User: Which surface does this nanobody cover on its target, an Xre-family antitoxin from Roseibium?
Target: MNFSDLEELWDTLTEARTRTRPEREQQILDKVEKFDSIHLLEDLLEQHFQTTSIKDISETDFDAATTLAWILIRRLRKSESGSVH
Starting nanobody: QVQLVESGGGVVQPGRSLRLSCAASGSTSSILLMGWYRQAPGKQRELVASILTEIGSTNYADSVKGRFTISRDNSKNTMYLQMNSLKPEDTAVYYCYASLLVRDSSGRRVTDQYWGQGTQVTVSS

A model of the two together, with the target as the first chain:
């Protein structure tokens, strides 16, 4: 990830922290569903946090879990723009 | 496609330290997260620590918090696990793990999972 990609991710995370937890959860779920990729989020959450649902993440782990989710969303956006159909 | 090679395991006395290394090679830019799992005889494999490779955010099992530290050297594609204050309960085979976002043969996005062969850590008097 280059410097401008890190800044973009950081800006996204900073803006998300201005929202309530239910709003942050729903924003993530809406974005991932747009790419038909809820199963990818569930897989990564299970691998990193041993849970399949963003809604079940502990308060102490929530910021890290949203970071994982936004990294996934960013990869999905880049993969789609580079894809044939 | 990545290859993961662990090193640094051994036999140590309780209260001592070890540092495990995991060198990654291949399509390492596709890695989303890396981690360490361990499996003791007769037990299920459990997560020890993981790190999000792009931003360095970490997570730890409760049993190792404050004693173990996961880190990564981006210039060497190497992940580390510093294990301090080791206890007999930490005895296990430790496996390096990486998860990649890739496309399968039909073009669908999937996570793909790669594991090292494991390195034995034994904590005994």
């Amino acid at each position: 990830m280059n410097f401008s990609d890190l800044e973009e991710l950081w800006d996204t995370l900073t803006e998300a922290r201005t929202r309530t937890r239910p709003e942050r959860e729903q924003q993530i779920l809406d974005k991932v569903e747009k790419f038909d990729s809820i199963h990818l989020l569930e897989d990564l959450l299970e691998q990193h946090f041993q849970t399949t649902s963003i809604k079940d993440i502990s308060e102490t782990d929530f910021d890290a879990a949203t970071t994982l989710a936004w990294i996934l969303i960013r990869r999905l956006r880049k993969s789609e723009s580079g894809s044939v159909h | 496609q990545v290859q993961l090679v662990e090193s640094g395991g051994g036999v140590v006395q309780p209260g001592r330290s070890l540092r495990l290394s995991c060198a990654a090679s291949g399509s390492t830019s596709s890695i989303l997260l890396m981690g360490w799992y361990r499996q003791a005889p007769g037990k299920q494999r459990e997560l020890v620590a993981s790190i999000l490779t792009e931003i360095g955010s970490t997570n730890y099992a409760d049993s190792v918090k404050g004693r173990f530290t996961i880190s990564r050297d981006n210039s060497k594609n190497t992940m580390y696990l510093q294990m301090n204050s080791l206890k007999p309960e930490d005895t296990a085979v430790y496996y390096c793990y990486a998860s990649l976002l890739v496309r399968d043969s039909s073009g669908r996005r999937v996570t793909d999972q790669y594991w090292g062969q494991g390195t034995q850590v034994t904590v005994s008097s």

Advisor: It covers a mostly helical face, roughly from the target's Leu40 to Ser79, where leucines lie among polar and charged side chains. Every structure and binding outcome here is a computational prediction, not a measurement. Numbering runs sequentially along each chain, with no antibody scheme, and each mutant is compared with the baseline, the best design so far.

User: In the binder's CDR1, Leu32 rests against the target's Leu44 and Arg75. What happens to affinity with Leu32→Asp?

Advisor: Predicted affinity falls, and no reliable binding arrangement emerges. A short, charged side chain is probably a poor neighbor for Leu44, even with an arginine nearby.

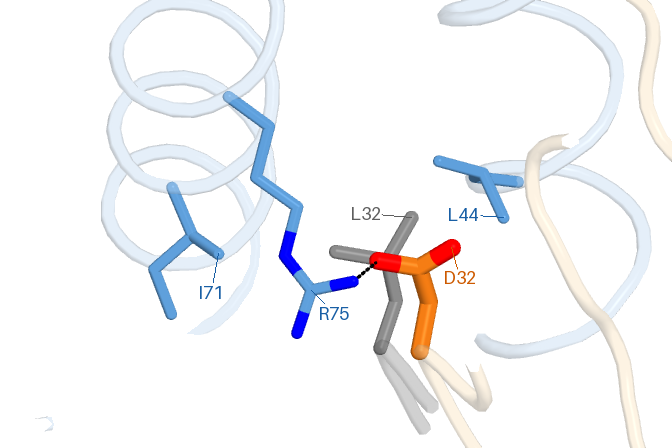
Leu32→Asp beside the target's Leu44, Ile71 and Arg75, with the old side chain gray, the new one orange and target residues blue. Here and below, any dashes link polar atoms that lie close in one sampled model; some don't hold up in repeat predictions, and the text doesn't count them.

User: Arg109 in CDR3 lies against the target's Leu76 and hydrogen-bonds to its backbone. Is the Arg109→Gln mutant a stronger binder?

Advisor: No, it is predicted to bind about as well. Glutamine keeps the Leu76 packing and hydrogen-bonds to the target's Ser79 instead, so the positive charge seems dispensable. Arg109 stays.

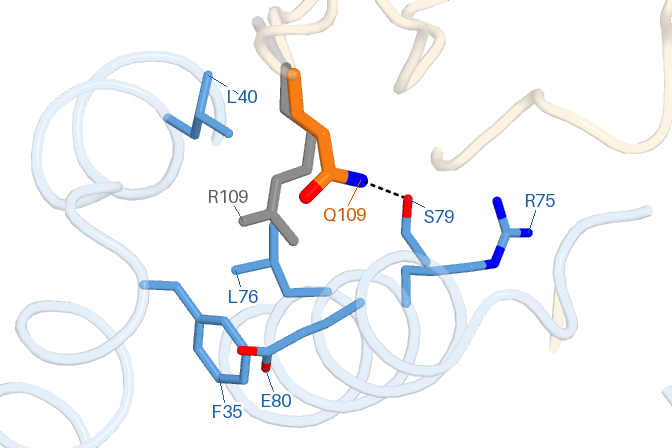
Arg109→Gln near the target's Leu76, Ser79 and Glu80.

User: Leu101 in CDR3 grazes the target's Leu40, Leu72, Arg75 and Leu76. Evaluate the effect of Leu101→Arg.

Advisor: Computed affinity decreases sharply, and the binder has no dependable placement. A positive charge among three leucines and beside another arginine is likely costly.

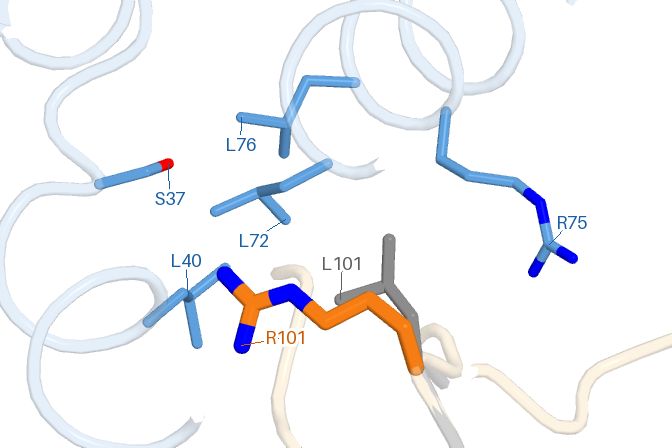
Leu101→Arg, laid onto the baseline's pose, near the target's Leu40, Leu72, Arg75 and Leu76.

User: Leu33 in CDR1 lightly touches the target's Leu44, Gln47, His48 and Leu68. Does Leu33→Asn make the binder stickier?

Advisor: No, it is predicted to be far less sticky, with no trustworthy pose. Despite its light contacts, this position probably needs a nonpolar side chain, since an amide would give up water for little return.

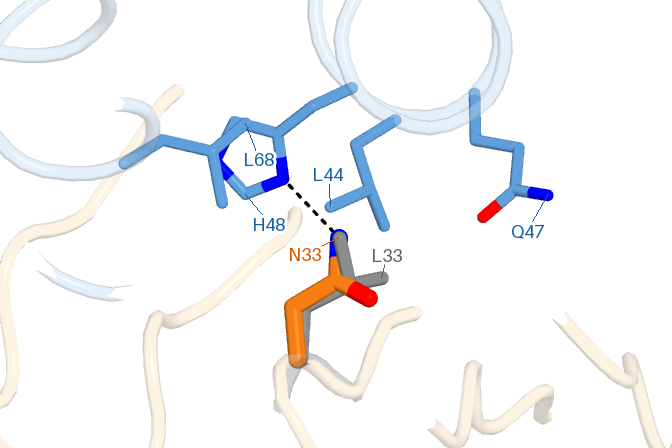
Leu33→Asn near the target's Leu44, Gln47, His48 and Leu68.

User: Back at Leu101, loosely set among the target's leucines, what happens to affinity with Leu101→Ile?

Advisor: Predicted affinity rises. Isoleucine packs against the target's Leu40, as the binder's Arg109 now does, and the binder's Leu33 settles against the target's Gln47 and His48, though a few contacts elsewhere disappear. Branching closer to the backbone may fit this hydrophobic patch better. This mutant becomes the baseline.

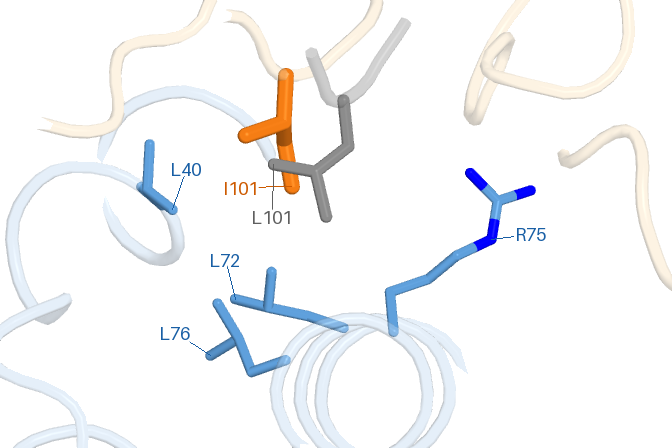
Leu101→Ile near the target's Leu40, Leu72, Arg75 and Leu76.

User: Ser57 in CDR2 only brushes the target's His48 and Ala64. Is the Ser57→Arg mutant a stronger binder?

Advisor: No, it is modelled as weaker. Arginine rests on Ala64 but forms no salt bridge with the target's nearby Asp61, so its long, charged side chain may go without a suitable partner.

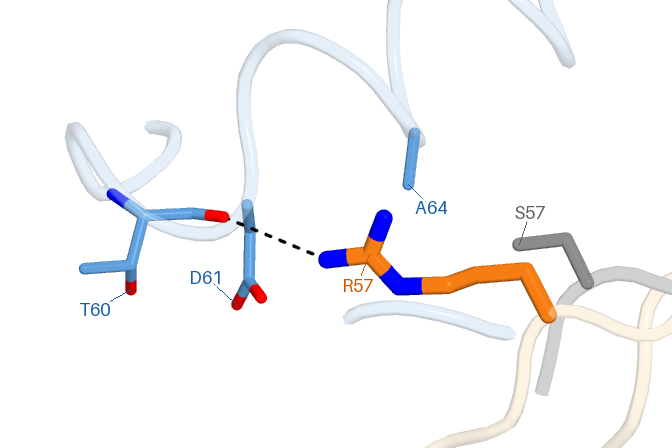
Ser57→Arg near the target's Thr60, Asp61 and Ala64.

User: Ser50 in CDR2 sits against the target's His48 and hydrogen-bonds to it. Evaluate the effect of Ser50→Leu.

Advisor: Expected affinity decreases greatly, and the complex cannot be modelled with confidence. Leucine removes the hydroxyl and adds bulk, and either change could disrupt the fit around His48.

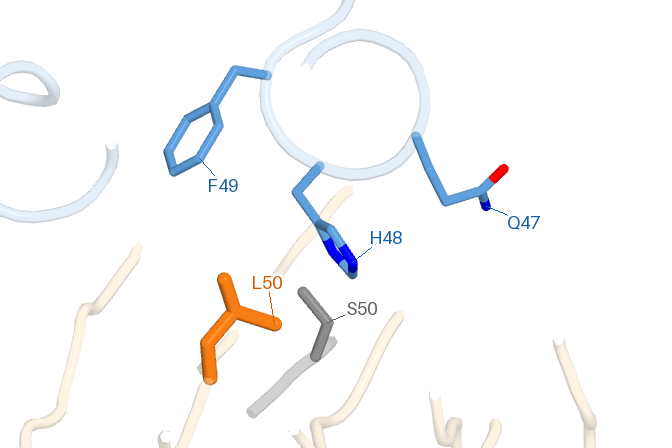
Ser50→Leu near the target's Gln47, His48 and Phe49.

User: The binder's Leu33 now leans on the target's Gln47 and His48. Does Leu33→Ile make it stickier?

Advisor: Yes, it is predicted to be stickier. Isoleucine packs on the target's Leu44 instead, a hydrophobic pairing that may outweigh two lost contacts: the binder's Ile31 with the target's Arg75, and its Ile55 with the target's Ile71. Ile33 joins Ile101 in the baseline.

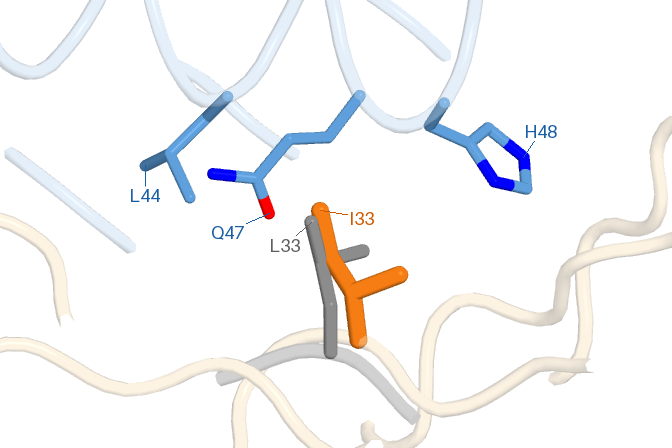
Leu33→Ile near the target's Leu44, Gln47 and His48.

User: Glu54 in CDR2 touches the target's Met1 and Ile71 and forms a salt bridge with Arg75. What happens to affinity with Glu54→Tyr?

Advisor: Computed affinity falls. Tyrosine lies against all three and hydrogen-bonds to Arg75, but a neutral partner apparently cannot make up for the charge pair.

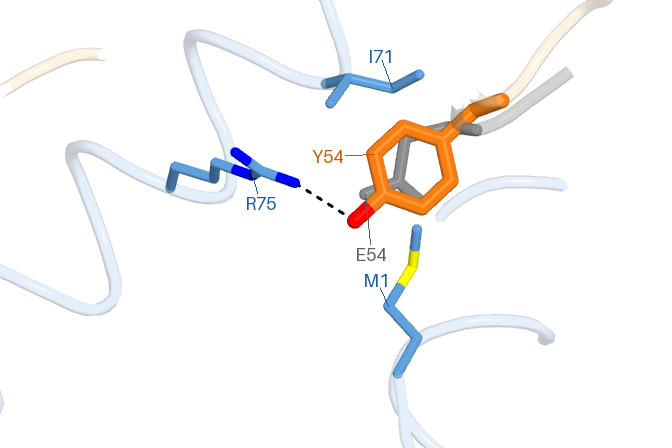
Glu54→Tyr beside the target's Met1, Ile71 and Arg75.

User: Starting again from Glu54 and its salt bridge, is the Glu54→Leu mutant a stronger binder?

Advisor: No, it is predicted to be much weaker. Leucine keeps the contacts with the target's Met1 and Ile71 but offers Arg75 no polar partner. The series suggests that a salt bridge serves best here, a hydrogen bond less well, and packing alone least.

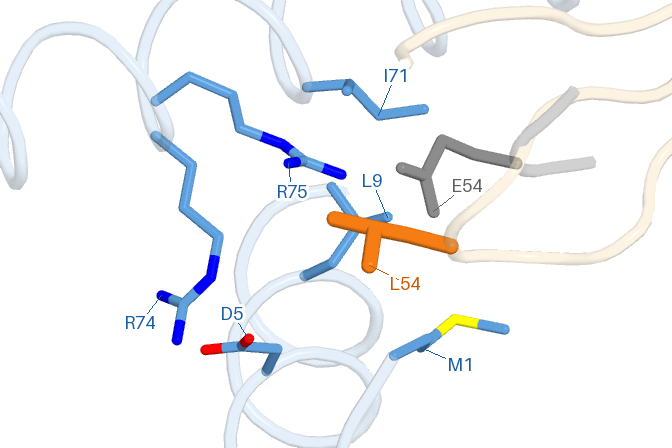
Glu54→Leu near the target's Met1, Ile71, Arg74 and Arg75.

User: Ser57 still makes only glancing contact with the target's His48 and Ala64. Evaluate the effect of Ser57→His.

Advisor: Predicted affinity increases. Histidine hydrogen-bonds to the target's His48 and Asp61 and packs against Phe49 and Ala64, while the binder's Ile33, Leu52 and Ile55 each gain a contact. Its compact ring seems to fit between polar partners that serine and arginine leave unused. His57 enters the baseline.

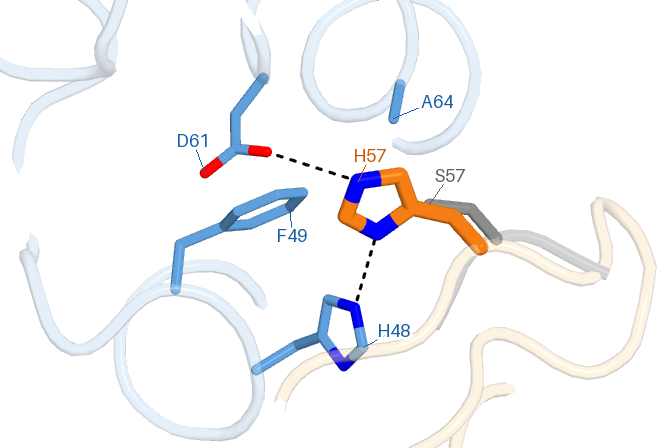
Ser57→His among the target's His48, Phe49, Asp61 and Ala64.

User: Thr58 in CDR2 hardly reaches the target's His48. Does Thr58→Val make the binder stickier?

Advisor: No, it is modelled as about equally sticky. Valine is just as peripheral, which suggests the hydroxyl matters little. Elsewhere, the binder's Arg109 gains a salt bridge with the target's Glu80, and its Asn59 stops packing on His48. Thr58 stays.

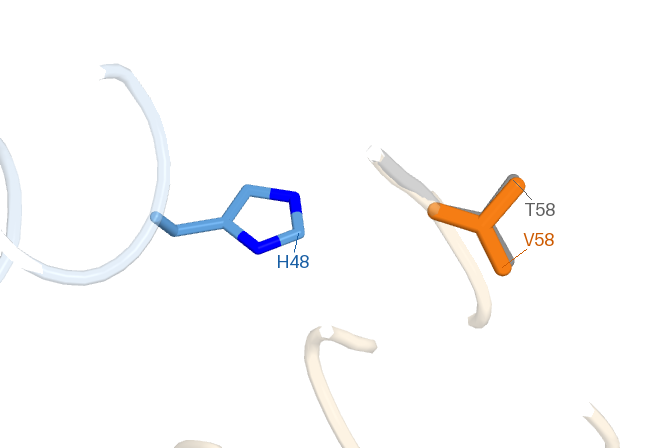
Thr58→Val near the target's His48.

User: Tyr97 in CDR3 now just skims the target's Gln47. What happens to affinity with Tyr97→Lys?

Advisor: Predicted affinity holds steady. Lysine hydrogen-bonds to Gln47, but the binder's Ile55 and Thr111 lose some hydrophobic packing, which may offset it. The baseline keeps tyrosine.

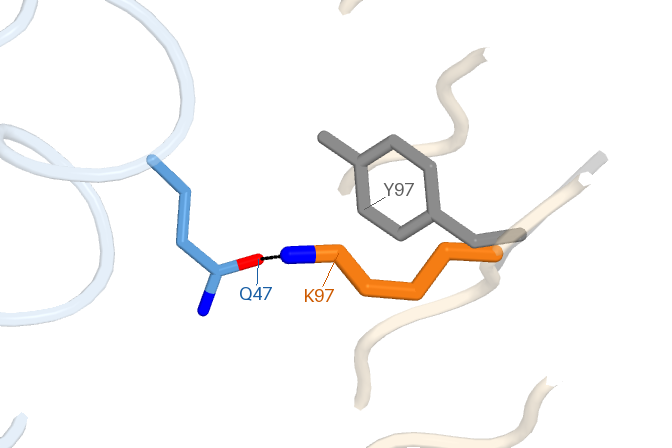
Tyr97→Lys beside the target's Gln47.

User: Leu52 in CDR2 nestles against the target's His48, Phe49 and Leu68. Is the Leu52→Tyr mutant a stronger binder?

Advisor: No, it is expected to be far weaker. Tyrosine hydrogen-bonds to the backbone of the target's Ala64 and packs on Thr67, Leu68 and Ile71, leaving His48 and Phe49. The binder's Ile33 also loses the target's Leu44. The ring is probably too large for leucine's space and shifts the interface.

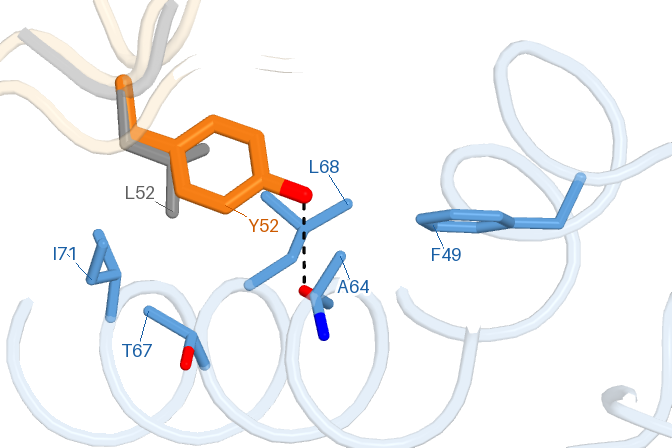
Leu52→Tyr near the target's Phe49, Ala64, Thr67, Leu68 and Ile71, with the old binder laid onto the new pose.

User: With Leu52 again against those three target residues, evaluate the effect of Leu52→Pro.

Advisor: Computed affinity decreases steeply. Proline packs only on the target's Ile71, giving up all of leucine's partners. It probably underfills the space and may distort the loop, so both replacements point to a need for leucine's size and shape.

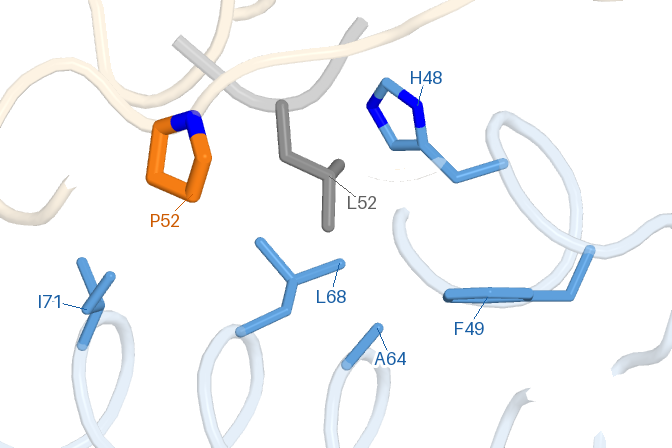
Leu52→Pro near the target's His48, Phe49, Leu68 and Ile71.

User: Ser30 in CDR1 hydrogen-bonds through its backbone to the target's Arg75. Does Ser30→Tyr make the binder stickier?

Advisor: No, it is predicted to be about equally sticky. The backbone bond persists and the ring adds no contact, so Ser30 stays.

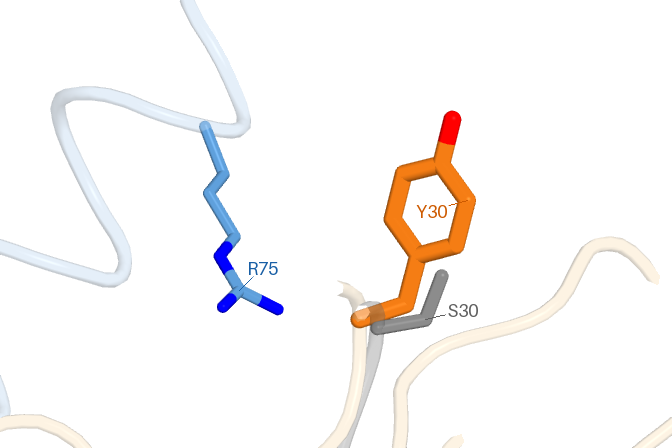
Ser30→Tyr near the target's Arg75.

User: Given that same backbone bond from Ser30, what happens to affinity with Ser30→Asp?

Advisor: Modelled affinity holds steady. Aspartate keeps the bond but forms no salt bridge with the target's Arg75. This position appears to contribute through its main chain, and the baseline is unchanged.

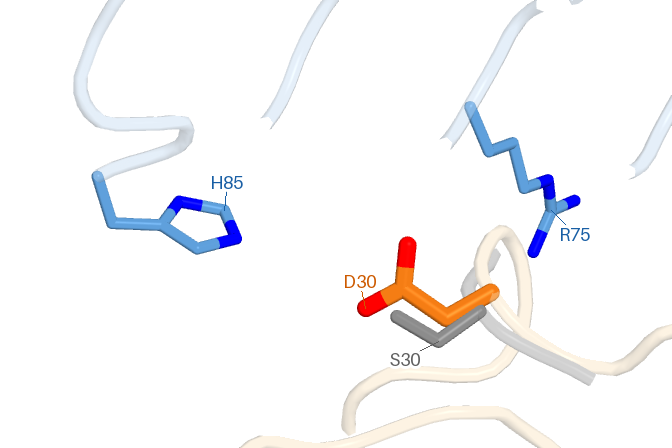
Ser30→Asp near the target's Arg75 and His85.

User: Which design is best overall, and what does this target want from a binder?

Advisor: The best carries Leu33→Ile, Ser57→His and Leu101→Ile. It is predicted to bind far better than the starting nanobody, with a confidently modelled interface.
Final nanobody: QVQLVESGGGVVQPGRSLRLSCAASGSTSSILIMGWYRQAPGKQRELVASILTEIGHTNYADSVKGRFTISRDNSKNTMYLQMNSLKPEDTAVYYCYASLIVRDSSGRRVTDQYWGQGTQVTVSS

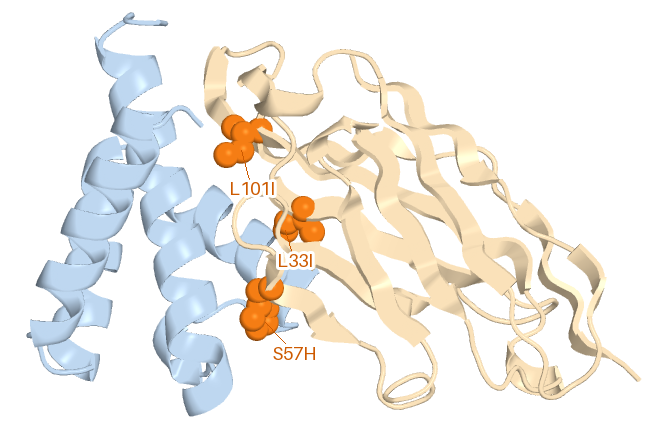
The whole final complex, with the target pale blue, the binder pale orange and side chains that differ from the start as orange spheres.

The predictions favor aliphatic side chains over the target's hydrophobic residues: the binder's Leu32 and Ile33 on Leu44, its Ile101 on Leu40, and its Leu52 against His48, Phe49 and Leu68. Shape matters too, since isoleucine outperforms leucine at binder positions 33 and 101.

They also favor well-placed polar partners. The binder's small Ser50 bonds to the target's His48, its His57 links His48 and Asp61, and its Glu54 pairs with Arg75. Binder positions 30, 58, 97 and 109 tolerate the replacements tried, without predicted gain.

The changes to avoid, by these predictions, are polar or charged residues at binder positions 32, 33 and 101, bulk at 50, tyrosine or proline at 52, arginine at 57, and loss of the negative charge at 54.